Q: What chemical problem does this site on the HTH araC/xylS-type domain-containing protein from Pseudomonadota pose?

A: Its largely helical surface mixes greasy side chains with histidines and charged groups, so a binder must cover nonpolar patches without stranding polar atoms away from water. All structures and binding outcomes here are computed, not measured.

Q: The target is: MQALASPLEARILAPAIVREIYFRILMGEQGAAMRAALNQGSHFQKITRALRKIHDGFSDKLDVDSLARESGMSLPAFHLHFKQVTSTTPIQYIKAMRLHKARLLMIRSGMNAYTASNTVGYESSSQFSREFKRLFGRSPLEEVRQMRSVLRMHEGAGFS

The starting 63-residue minibinder is: MMTEEEKEKEKIRKILMSIIIRLMKLYDEVVKNEGGSKEGKEKANFILHLITTTHMALKKLDE

Backbone model:
């Protein structure tokens, strides 16, 4: 399908199309060469390093000022380029990433909500449940049940 | 009009949801097959990043 069917459609779809292409290249084809080409921008490399720190320390108390400083960027530059890469702010990204990781832990590992919340750095189960519901629209138990059903329907006989 | 714009948003929503589901399946596969290695953990973290940013795009579509 052409991405130029309308100006609105192009603005919304282009980031998703780029992520689909980047994912396909990274995982299956000339990933090493394409990663090198994508790393030509010094700001992209710095944001990628910041994302690695966020993921490696996802359960820790992460400070945006510290992430910017360690990335060698002013705070305004960090926010600008972080949004270009992730489409959101550092604080909202960390929250969403933690909640998505908790969801995956519960779905894949059978981890209960209390254990998953602690694993991803929440000190309060009530805060975890509230923010989880805000992001996914359902409680942790309801969302896990629904997503297991959805994933089961798409499994078929093997991955065909 | 309003109906046409709403149809375009629903197409985009379905595409983003499909991408998220495929990424969740890939995440599970990488963790299962490679989760014990540093390289496998880095792959899983990158897939998690893609899930997170794709979901952010989905949320902004509804705003």
């Amino acid at each position: 399908m052409q991405a130029l069917a309308s100006p609105l459609e192009a603005r919304i779809l282009a980031p998703a199309i780029v992520r689909e292409i980047y994912f396909r290249i990274l995982m299956g084809e000339q990933g090493a060469a394409m990663r090198a080409a994508l790393n030509q921008g010094s700001h992209f490399q710095k944001i990628t390093r910041a994302l690695r720190k966020i993921h490696d320390g996802f359960s820790d108390k992460l400070d945006v000022d510290s992430l910017a400083r360690e990335s060698g960027m002013s705070l305004p530059a960090f926010h600008l380029h972080f949004k270009q890469v992730t489409s959101t702010t550092p604080i909202q990204y960390i929250k969403a990433m933690r909640l998505h990781k908790a969801r995956l832990l519960m779905i894949r590992s059978g981890m209960n909500a209390y254990t998953a919340s602690n694993t991803v750095g929440y000190e309060s189960s009530s805060q975890f449940s509230r923010e989880f519901k805000r992001l996914f629209g359902r409680s942790p138990l309801e969302e896990v049940r629904q997503m297991r059903s959805v994933l089961r329907m798409h499994e078929g006989a093997g991955f065909s | 009009m309003m109906t046409e714009e709403e149809k375009e948003k629903e197409k985009i929503r379905k595409i983003l949801m499909s991408i998220i589901i495929r990424l969740m399946k890939l995440y599970d596969e990488v963790v299962k097959n490679e989760g014990g290695s540093k390289e496998g953990k880095e792959k899983a973290n990158f897939i998690l990043h893609l899930i997170t940013t794709t979901h952010m795009a989905l949320k902004k579509l509804d705003e």

What's the predicted binding outcome of p.Ile12Glu/p.Phe46Arg/p.His55Gln?

A: A large reduction, so the starting design remains the current lead. No reliable pose emerges. Binder His55 originally hydrogen-bonds to target His100 and rests against Leu135 and Phe136, where glutamine may fit poorly without a ring. But charges also replace binder Ile12, which meets target Ile12, and Phe46, which has no stable contact, so the cause is uncertain.

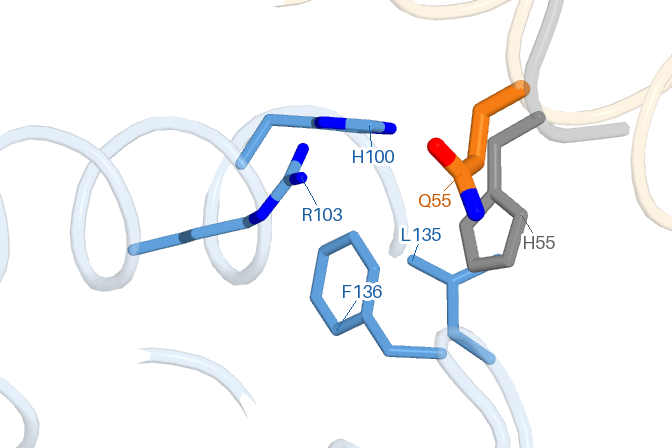
Binder p.His55Gln near target His100, Leu135 and Phe136, with the old side chain gray, the new one orange and target residues blue. These views use one predicted model apiece and draw its polar contacts as dashes; the description keeps to bonds found in a majority of the models.

Q: Is p.Leu26Glu/p.Leu48Tyr predicted to hold the target more tightly?

A: Seemingly not; its grip loosens greatly, and it is discarded. Binder Leu48 nestles among target His55, Met97, His100 and Lys101, while Leu26 has no lasting contact. Tyrosine may be too bulky for that hollow, although the candidate yields no trustworthy pose to check.

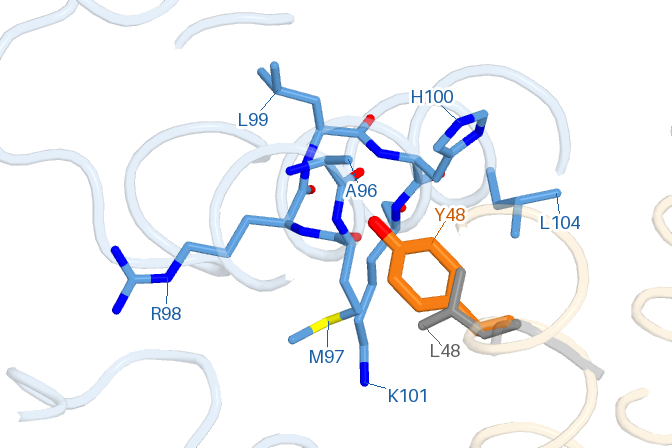
Binder p.Leu48Tyr laid onto the earlier pose, near target Met97, His100 and Lys101.

Q: Does p.Thr53Val hurt predicted binding?

A: No, it helps greatly, and this becomes the current lead. Binder Thr53 lies against target Thr86 and Tyr93; valine retains the Thr86 contact. The two side chains have nearly the same shape, but valine has a methyl in place of the hydroxyl. The gain plausibly comes from no longer burying a polar group that lacks a partner.

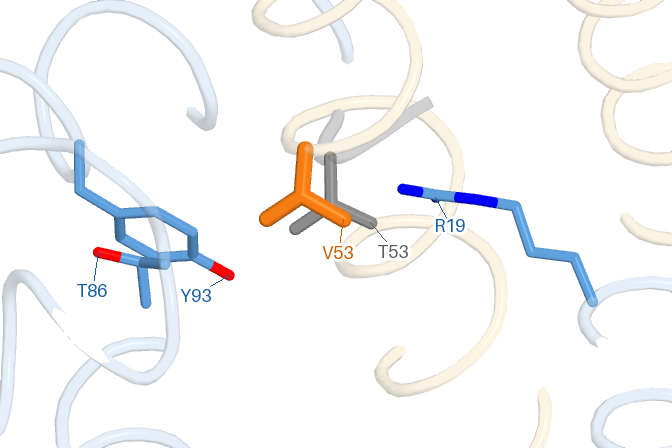
Binder p.Thr53Val near target Thr86 and Tyr93.

Q: Give me a call on p.Leu48Phe/p.Lys60Ile: keep, cut, or indifferent?

A: Cut; predicted binding worsens sharply, with no dependable pose. Another ring replaces binder Leu48, suggesting crowding beside target Met97 and His100. Isoleucine also cannot reproduce the hydrogen bond from binder Lys60 to the target's Ser87 backbone, so either mutation could contribute.

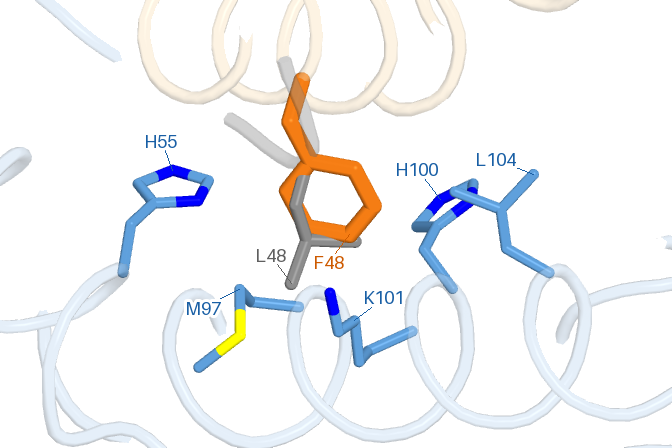
Binder p.Leu48Phe near target His55, Met97, His100 and Lys101.

Q: After p.Arg22Lys/p.Tyr27Asp/p.Ala57Gln, is the binder expected to attach better?

A: Yes, it attaches better in the prediction, and all three mutations enter the current lead. On the first helix, binder 27 trades packing against target Leu104 for a salt bridge with Arg108, while binder 22 loses its salt bridge with target Glu20. On the second, Gln57 hydrogen-bonds to target Ser87, where alanine had no steady contact. The new polar pairings may outweigh the losses, but the pose moves and no mutation is isolated.

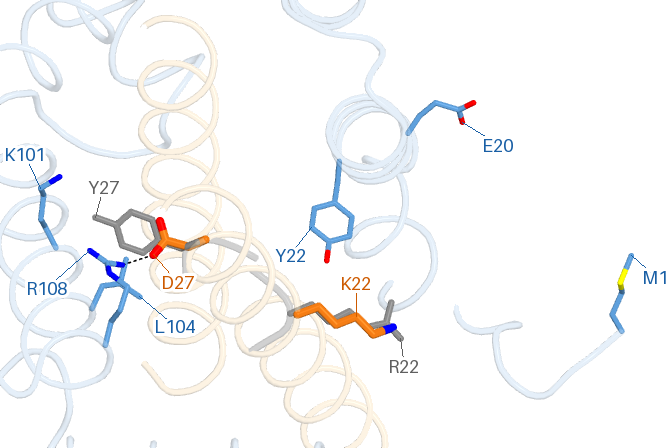
Binder p.Tyr27Asp and p.Arg22Lys with target Glu20, Leu104 and Arg108.

Q: True or false: p.Glu39Lys/p.Val53Glu is predicted to bind less tightly than the current lead.

A: True, far less tightly, so it is dropped. No credible pose remains. Binder Glu39 has no regular contact, whereas Val53 sits against target Thr86 and Tyr93 in the current lead. Burying a carboxylate there is the likelier problem, consistent with valine outperforming threonine.

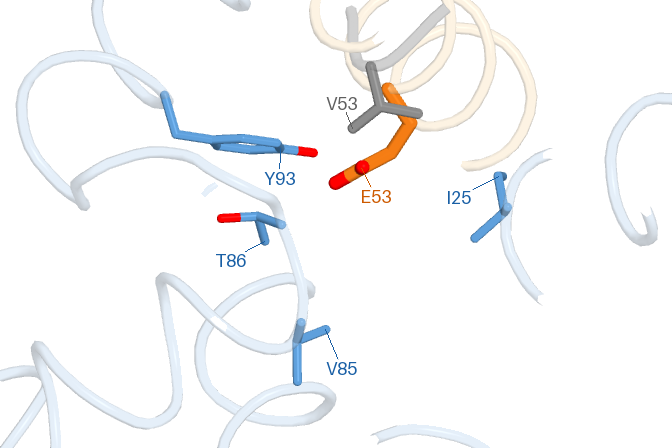
Binder p.Val53Glu near target Thr86 and Tyr93.

Q: What's the computed outcome of p.Met24Ile?

A: No meaningful shift, so methionine stays. Binder Met24 reaches target Arg103, Leu104, Met147 and Leu151; the shorter isoleucine reaches only the leucines. The pose adjusts and binder Ile51 gains contact with target Leu104, perhaps compensating.

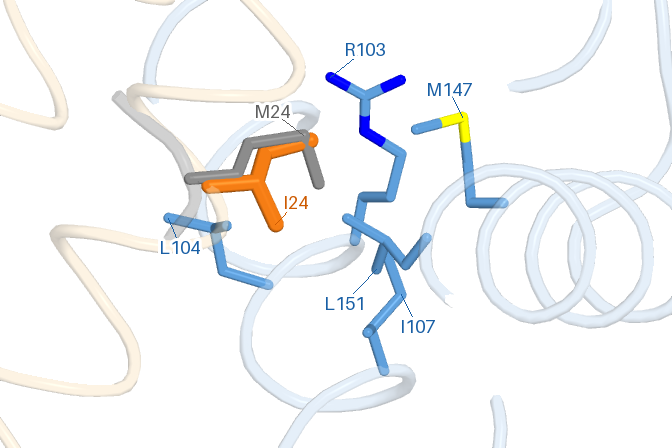
Binder p.Met24Ile near target Arg103, Leu104, Met147 and Leu151.

Q: Does p.Asn45Pro/p.Leu50Phe hold on more tightly in the model?

A: Seemingly not; its grip loosens markedly, and it is set aside. Binder 45 still meets target His55 in an altered pose, and binder 50 loses only a glancing touch on target Val18. Those contacts explain little. Proline lacks the backbone NH that helices use for hydrogen bonding, so it may distort the second helix.

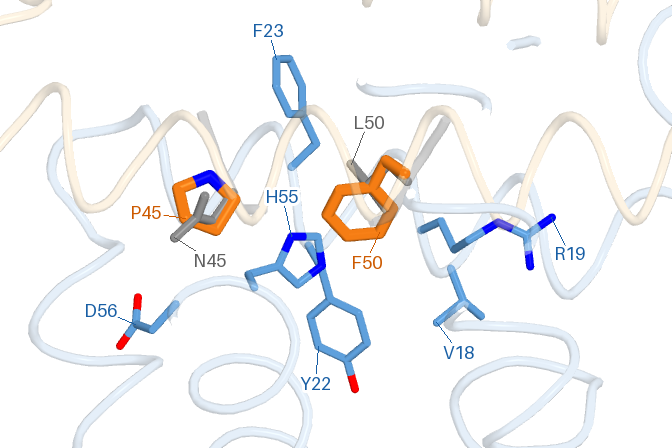
Binder p.Leu50Phe and p.Asn45Pro with target Val18 and His55.

Q: Does p.Ile19Val/p.Lys41Gln hurt modelled binding?

A: No, it is essentially unchanged, and the current lead stands. The pose shifts, but neither binder position consistently touches the target before or after, which probably explains the tolerance.

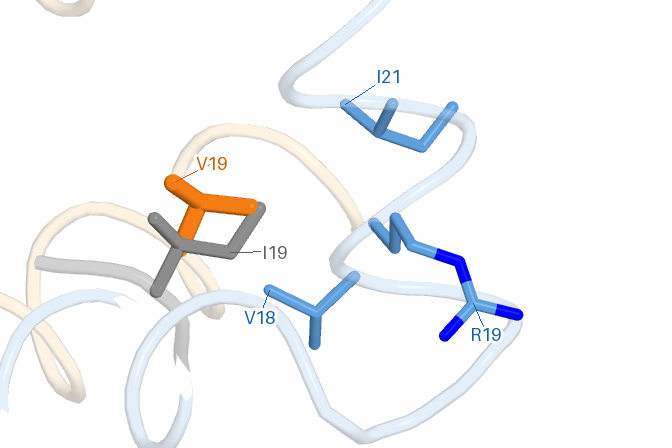
Binder p.Ile19Val near target Val18, Arg19 and Ile21.

Q: Keep, cut, or indifferent on p.Glu8Tyr/p.Lys22Met/p.Thr52Ser?

A: Cut; predicted binding worsens greatly. Binder Thr52 fits against target Tyr93, Ala96, Met97 and His100, but serine, a methyl smaller, only grazes Ala96 and His100. Binder Met22 gains contact with target Pro15 and Arg19, and position 8 stays unengaged. The pose rearranges, pulling binder Leu48 off target His55 and binder His49 off target Leu51 while other contacts form. An underfilled centre is a plausible cause.

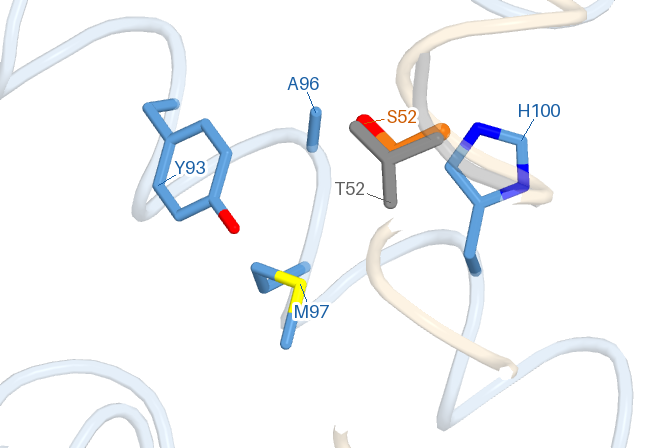
Binder p.Thr52Ser near target Tyr93, Ala96, Met97 and His100.

Q: Is the binder predicted to attach better after p.Ile15Ala/p.Asp27Lys?

A: No, much less well, so neither mutation is retained. There is no convincing pose. Lysine replaces binder Asp27, the partner of target Arg108, presumably turning attraction into repulsion. Alanine also removes most of the side chain that binder Ile15 rests on target Leu13.

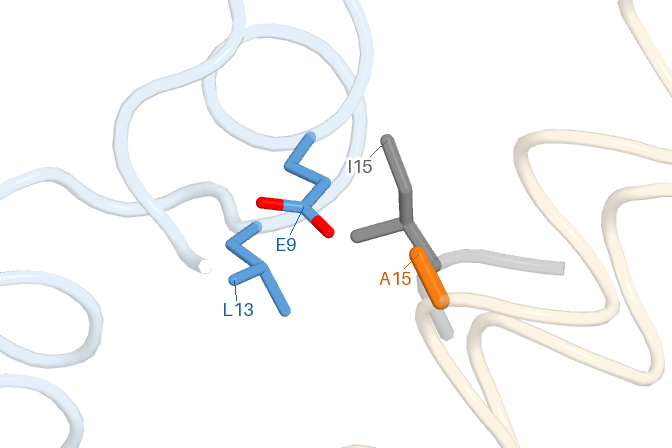
Binder p.Ile15Ala near target Glu9 and Leu13.

Q: True or false: p.Ile12Val is expected to bind less tightly than the current lead.

A: False; predicted binding is roughly equal, and isoleucine stays. Either side chain meets target Ile12, so this nonpolar contact near the binder's N-terminus seems able to spare a carbon.

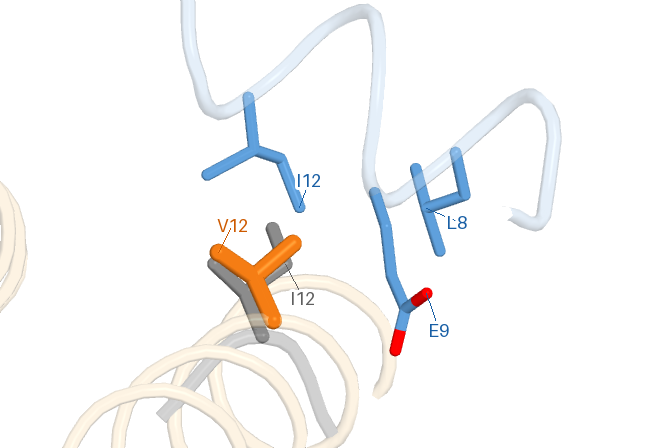
Binder p.Ile12Val near target Leu8, Glu9 and Ile12.

Q: What's the predicted outcome of p.Lys22Tyr/p.Asn45Leu/p.Phe46Trp?

A: A reduction, leaving the current lead in place. Binder Tyr22 brushes target Glu20, Leu45 adds target Arg52 to its His55 contact, and binder 46 moves from target Ile25 to Thr48 and Leu51. In the shifted pose, binder Glu42 pairs with target Arg52, but binder Gln57 loses its hydrogen bond to target Ser87. The larger side chains may gain contacts at the expense of fit elsewhere.

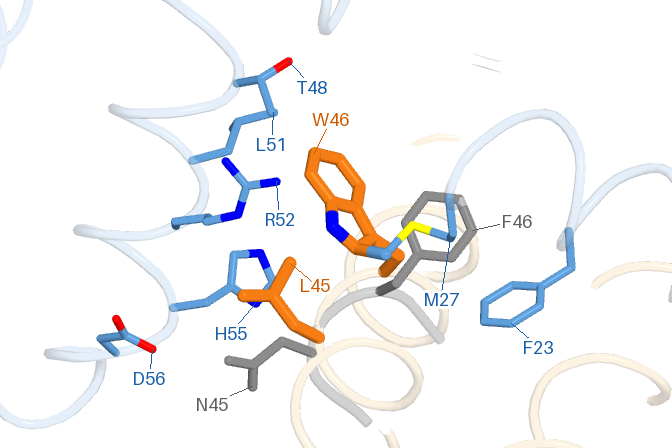
Binder p.Phe46Trp and p.Asn45Leu with target Thr48, Leu51, Arg52 and His55.

Q: Is p.Leu26Ile/p.Thr52Phe expected to hold on more tightly?

A: Seemingly not; its grip loosens drastically, and it is rejected. No clear pose forms. Binder Leu26 only skims target Leu26, whereas Thr52 is enclosed by target Tyr93, Ala96, Met97 and His100. Phenylalanine probably overfills that space. Together with the serine candidate, this suggests a narrow size preference, though both carry other mutations.

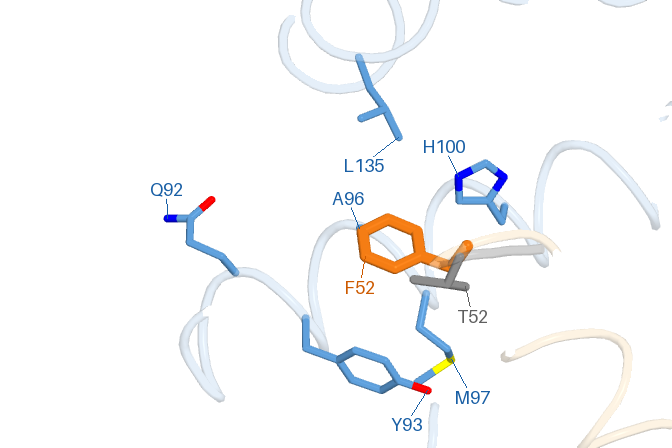
Binder p.Thr52Phe laid onto the earlier pose, near target Tyr93, Ala96, Met97 and His100.

Q: Does p.Phe46Tyr/p.Lys60Met hurt computed binding?

A: No, it is essentially unchanged, so neither is adopted. As the pose shifts, binder 46 exchanges packing on target Ile25 for a hydrogen bond to Glu20. Binder 60 loses its hydrogen bond to the target's Ser87 backbone, leaving a faint contact. The effects may cancel, or both may be minor.

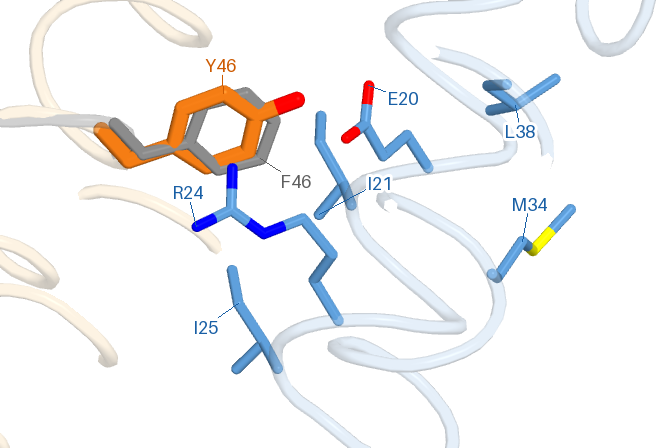
Binder p.Phe46Tyr near target Glu20 and Ile25.

Q: What's your call on p.Asp28Gln/p.Leu48Phe: keep, cut, or indifferent?

A: Cut; predicted binding falls steeply, without a reliable pose. Binder Asp28 has only marginal contact with target Arg108, so suspicion rests on replacing Leu48 in its hollow beside target Met97 and His100. Aromatic residues there fare badly with different accompanying mutations, strengthening the case for crowding.

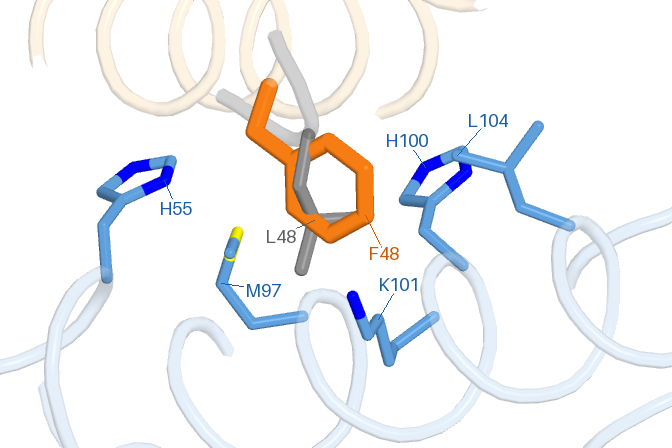
Binder p.Leu48Phe near target Met97, His100, Lys101 and Leu104.

Q: Does the binder attach better in the model after p.Asp28Ala/p.Met56Ile?

A: Yes, it is predicted to attach better, and this becomes the current lead. Binder 28 still just grazes target Arg108. Binder 56 moves from target Thr88 and Tyr93 to the loop residues Ser87 and Thr88, and the adjusted pose brings binder Ile51 against target Leu104. Compact isoleucine may suit the loop, and alanine favors helices more than aspartate does, but their contributions cannot be separated.

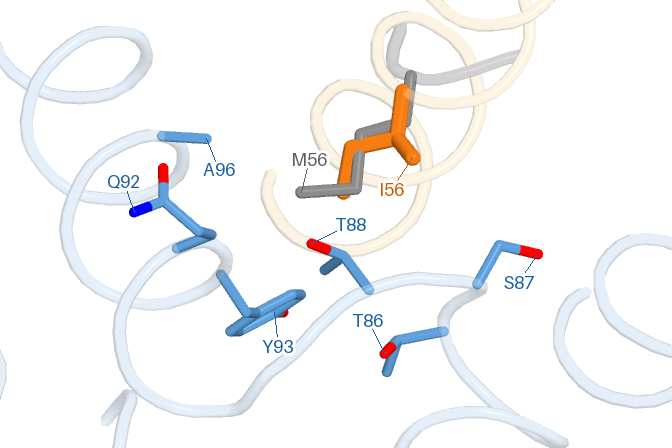
Binder p.Met56Ile near target Ser87, Thr88 and Tyr93.

Q: True or false: p.Phe46Leu is predicted to bind less tightly than the current lead.

A: False; the prediction is roughly equal, so phenylalanine stays. Binder Phe46 touches target Ile21 in the current lead, while leucine has no persistent contact in its shifted pose. The ring apparently contributes little.

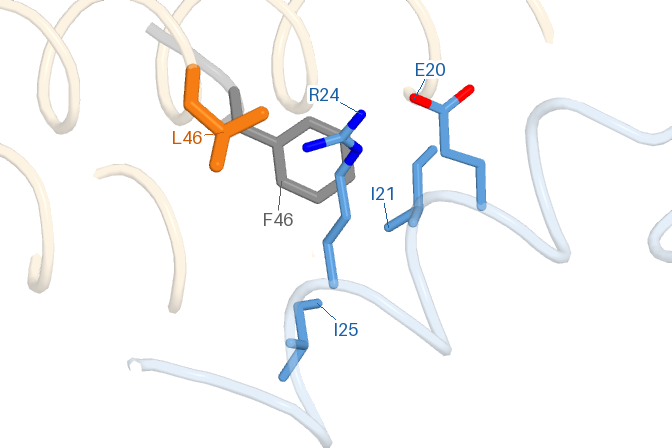
Binder p.Phe46Leu near target Glu20, Ile21 and Ile25.

Q: Which design comes out best overall?

A: The one carrying p.Arg22Lys/p.Tyr27Asp/p.Asp28Ala/p.Thr53Val/p.Met56Ile/p.Ala57Gln. It is predicted to bind far better than the start, with a confidently modelled interface.

Its sequence is: MMTEEEKEKEKIRKILMSIIIKLMKLDAEVVKNEGGSKEGKEKANFILHLITVTHIQLKKLDE

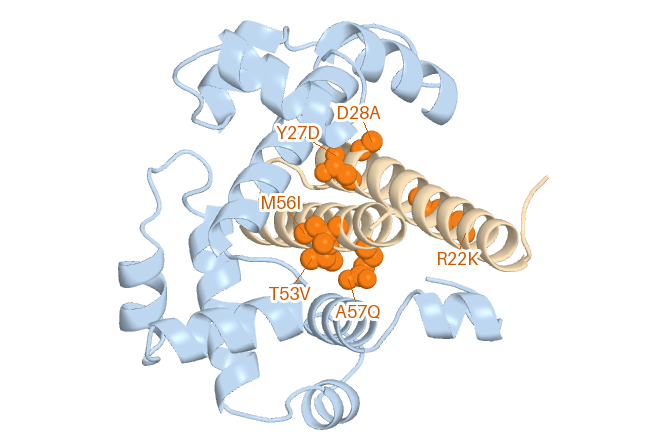
The final complex, with the target pale blue, the binder pale orange and side chains that differ from the start as orange spheres.

Q: What does this target want from a binder?

A: The predictions favor closely fitted side chains along the binder's second helix: leucine at 48 and threonine at 52 against target Met97 and His100, and small, nonpolar valine at 53 beside target Thr86, the one gain traced to a single mutation. Binder His49 and His55 combine packing with hydrogen bonds to target Tyr93 and His100, respectively. Binder Ile56 and Gln57 supply packing and a hydrogen bond at the target's Ser87 loop.

On the first helix, they favor a nonpolar residue at 24 against target Leu104 and Leu151, and aspartate at 27 facing target Arg108. Binder positions 12, 19, 41, 46 and 60 tolerate the conservative or similarly sized substitutions seen in the neutral candidates.

The mutations to avoid, all inferred from candidates with several changes, are aromatic rings at binder 48, shrinking or enlarging 52, a negative charge at 53, a positive charge at 27 and proline at 45.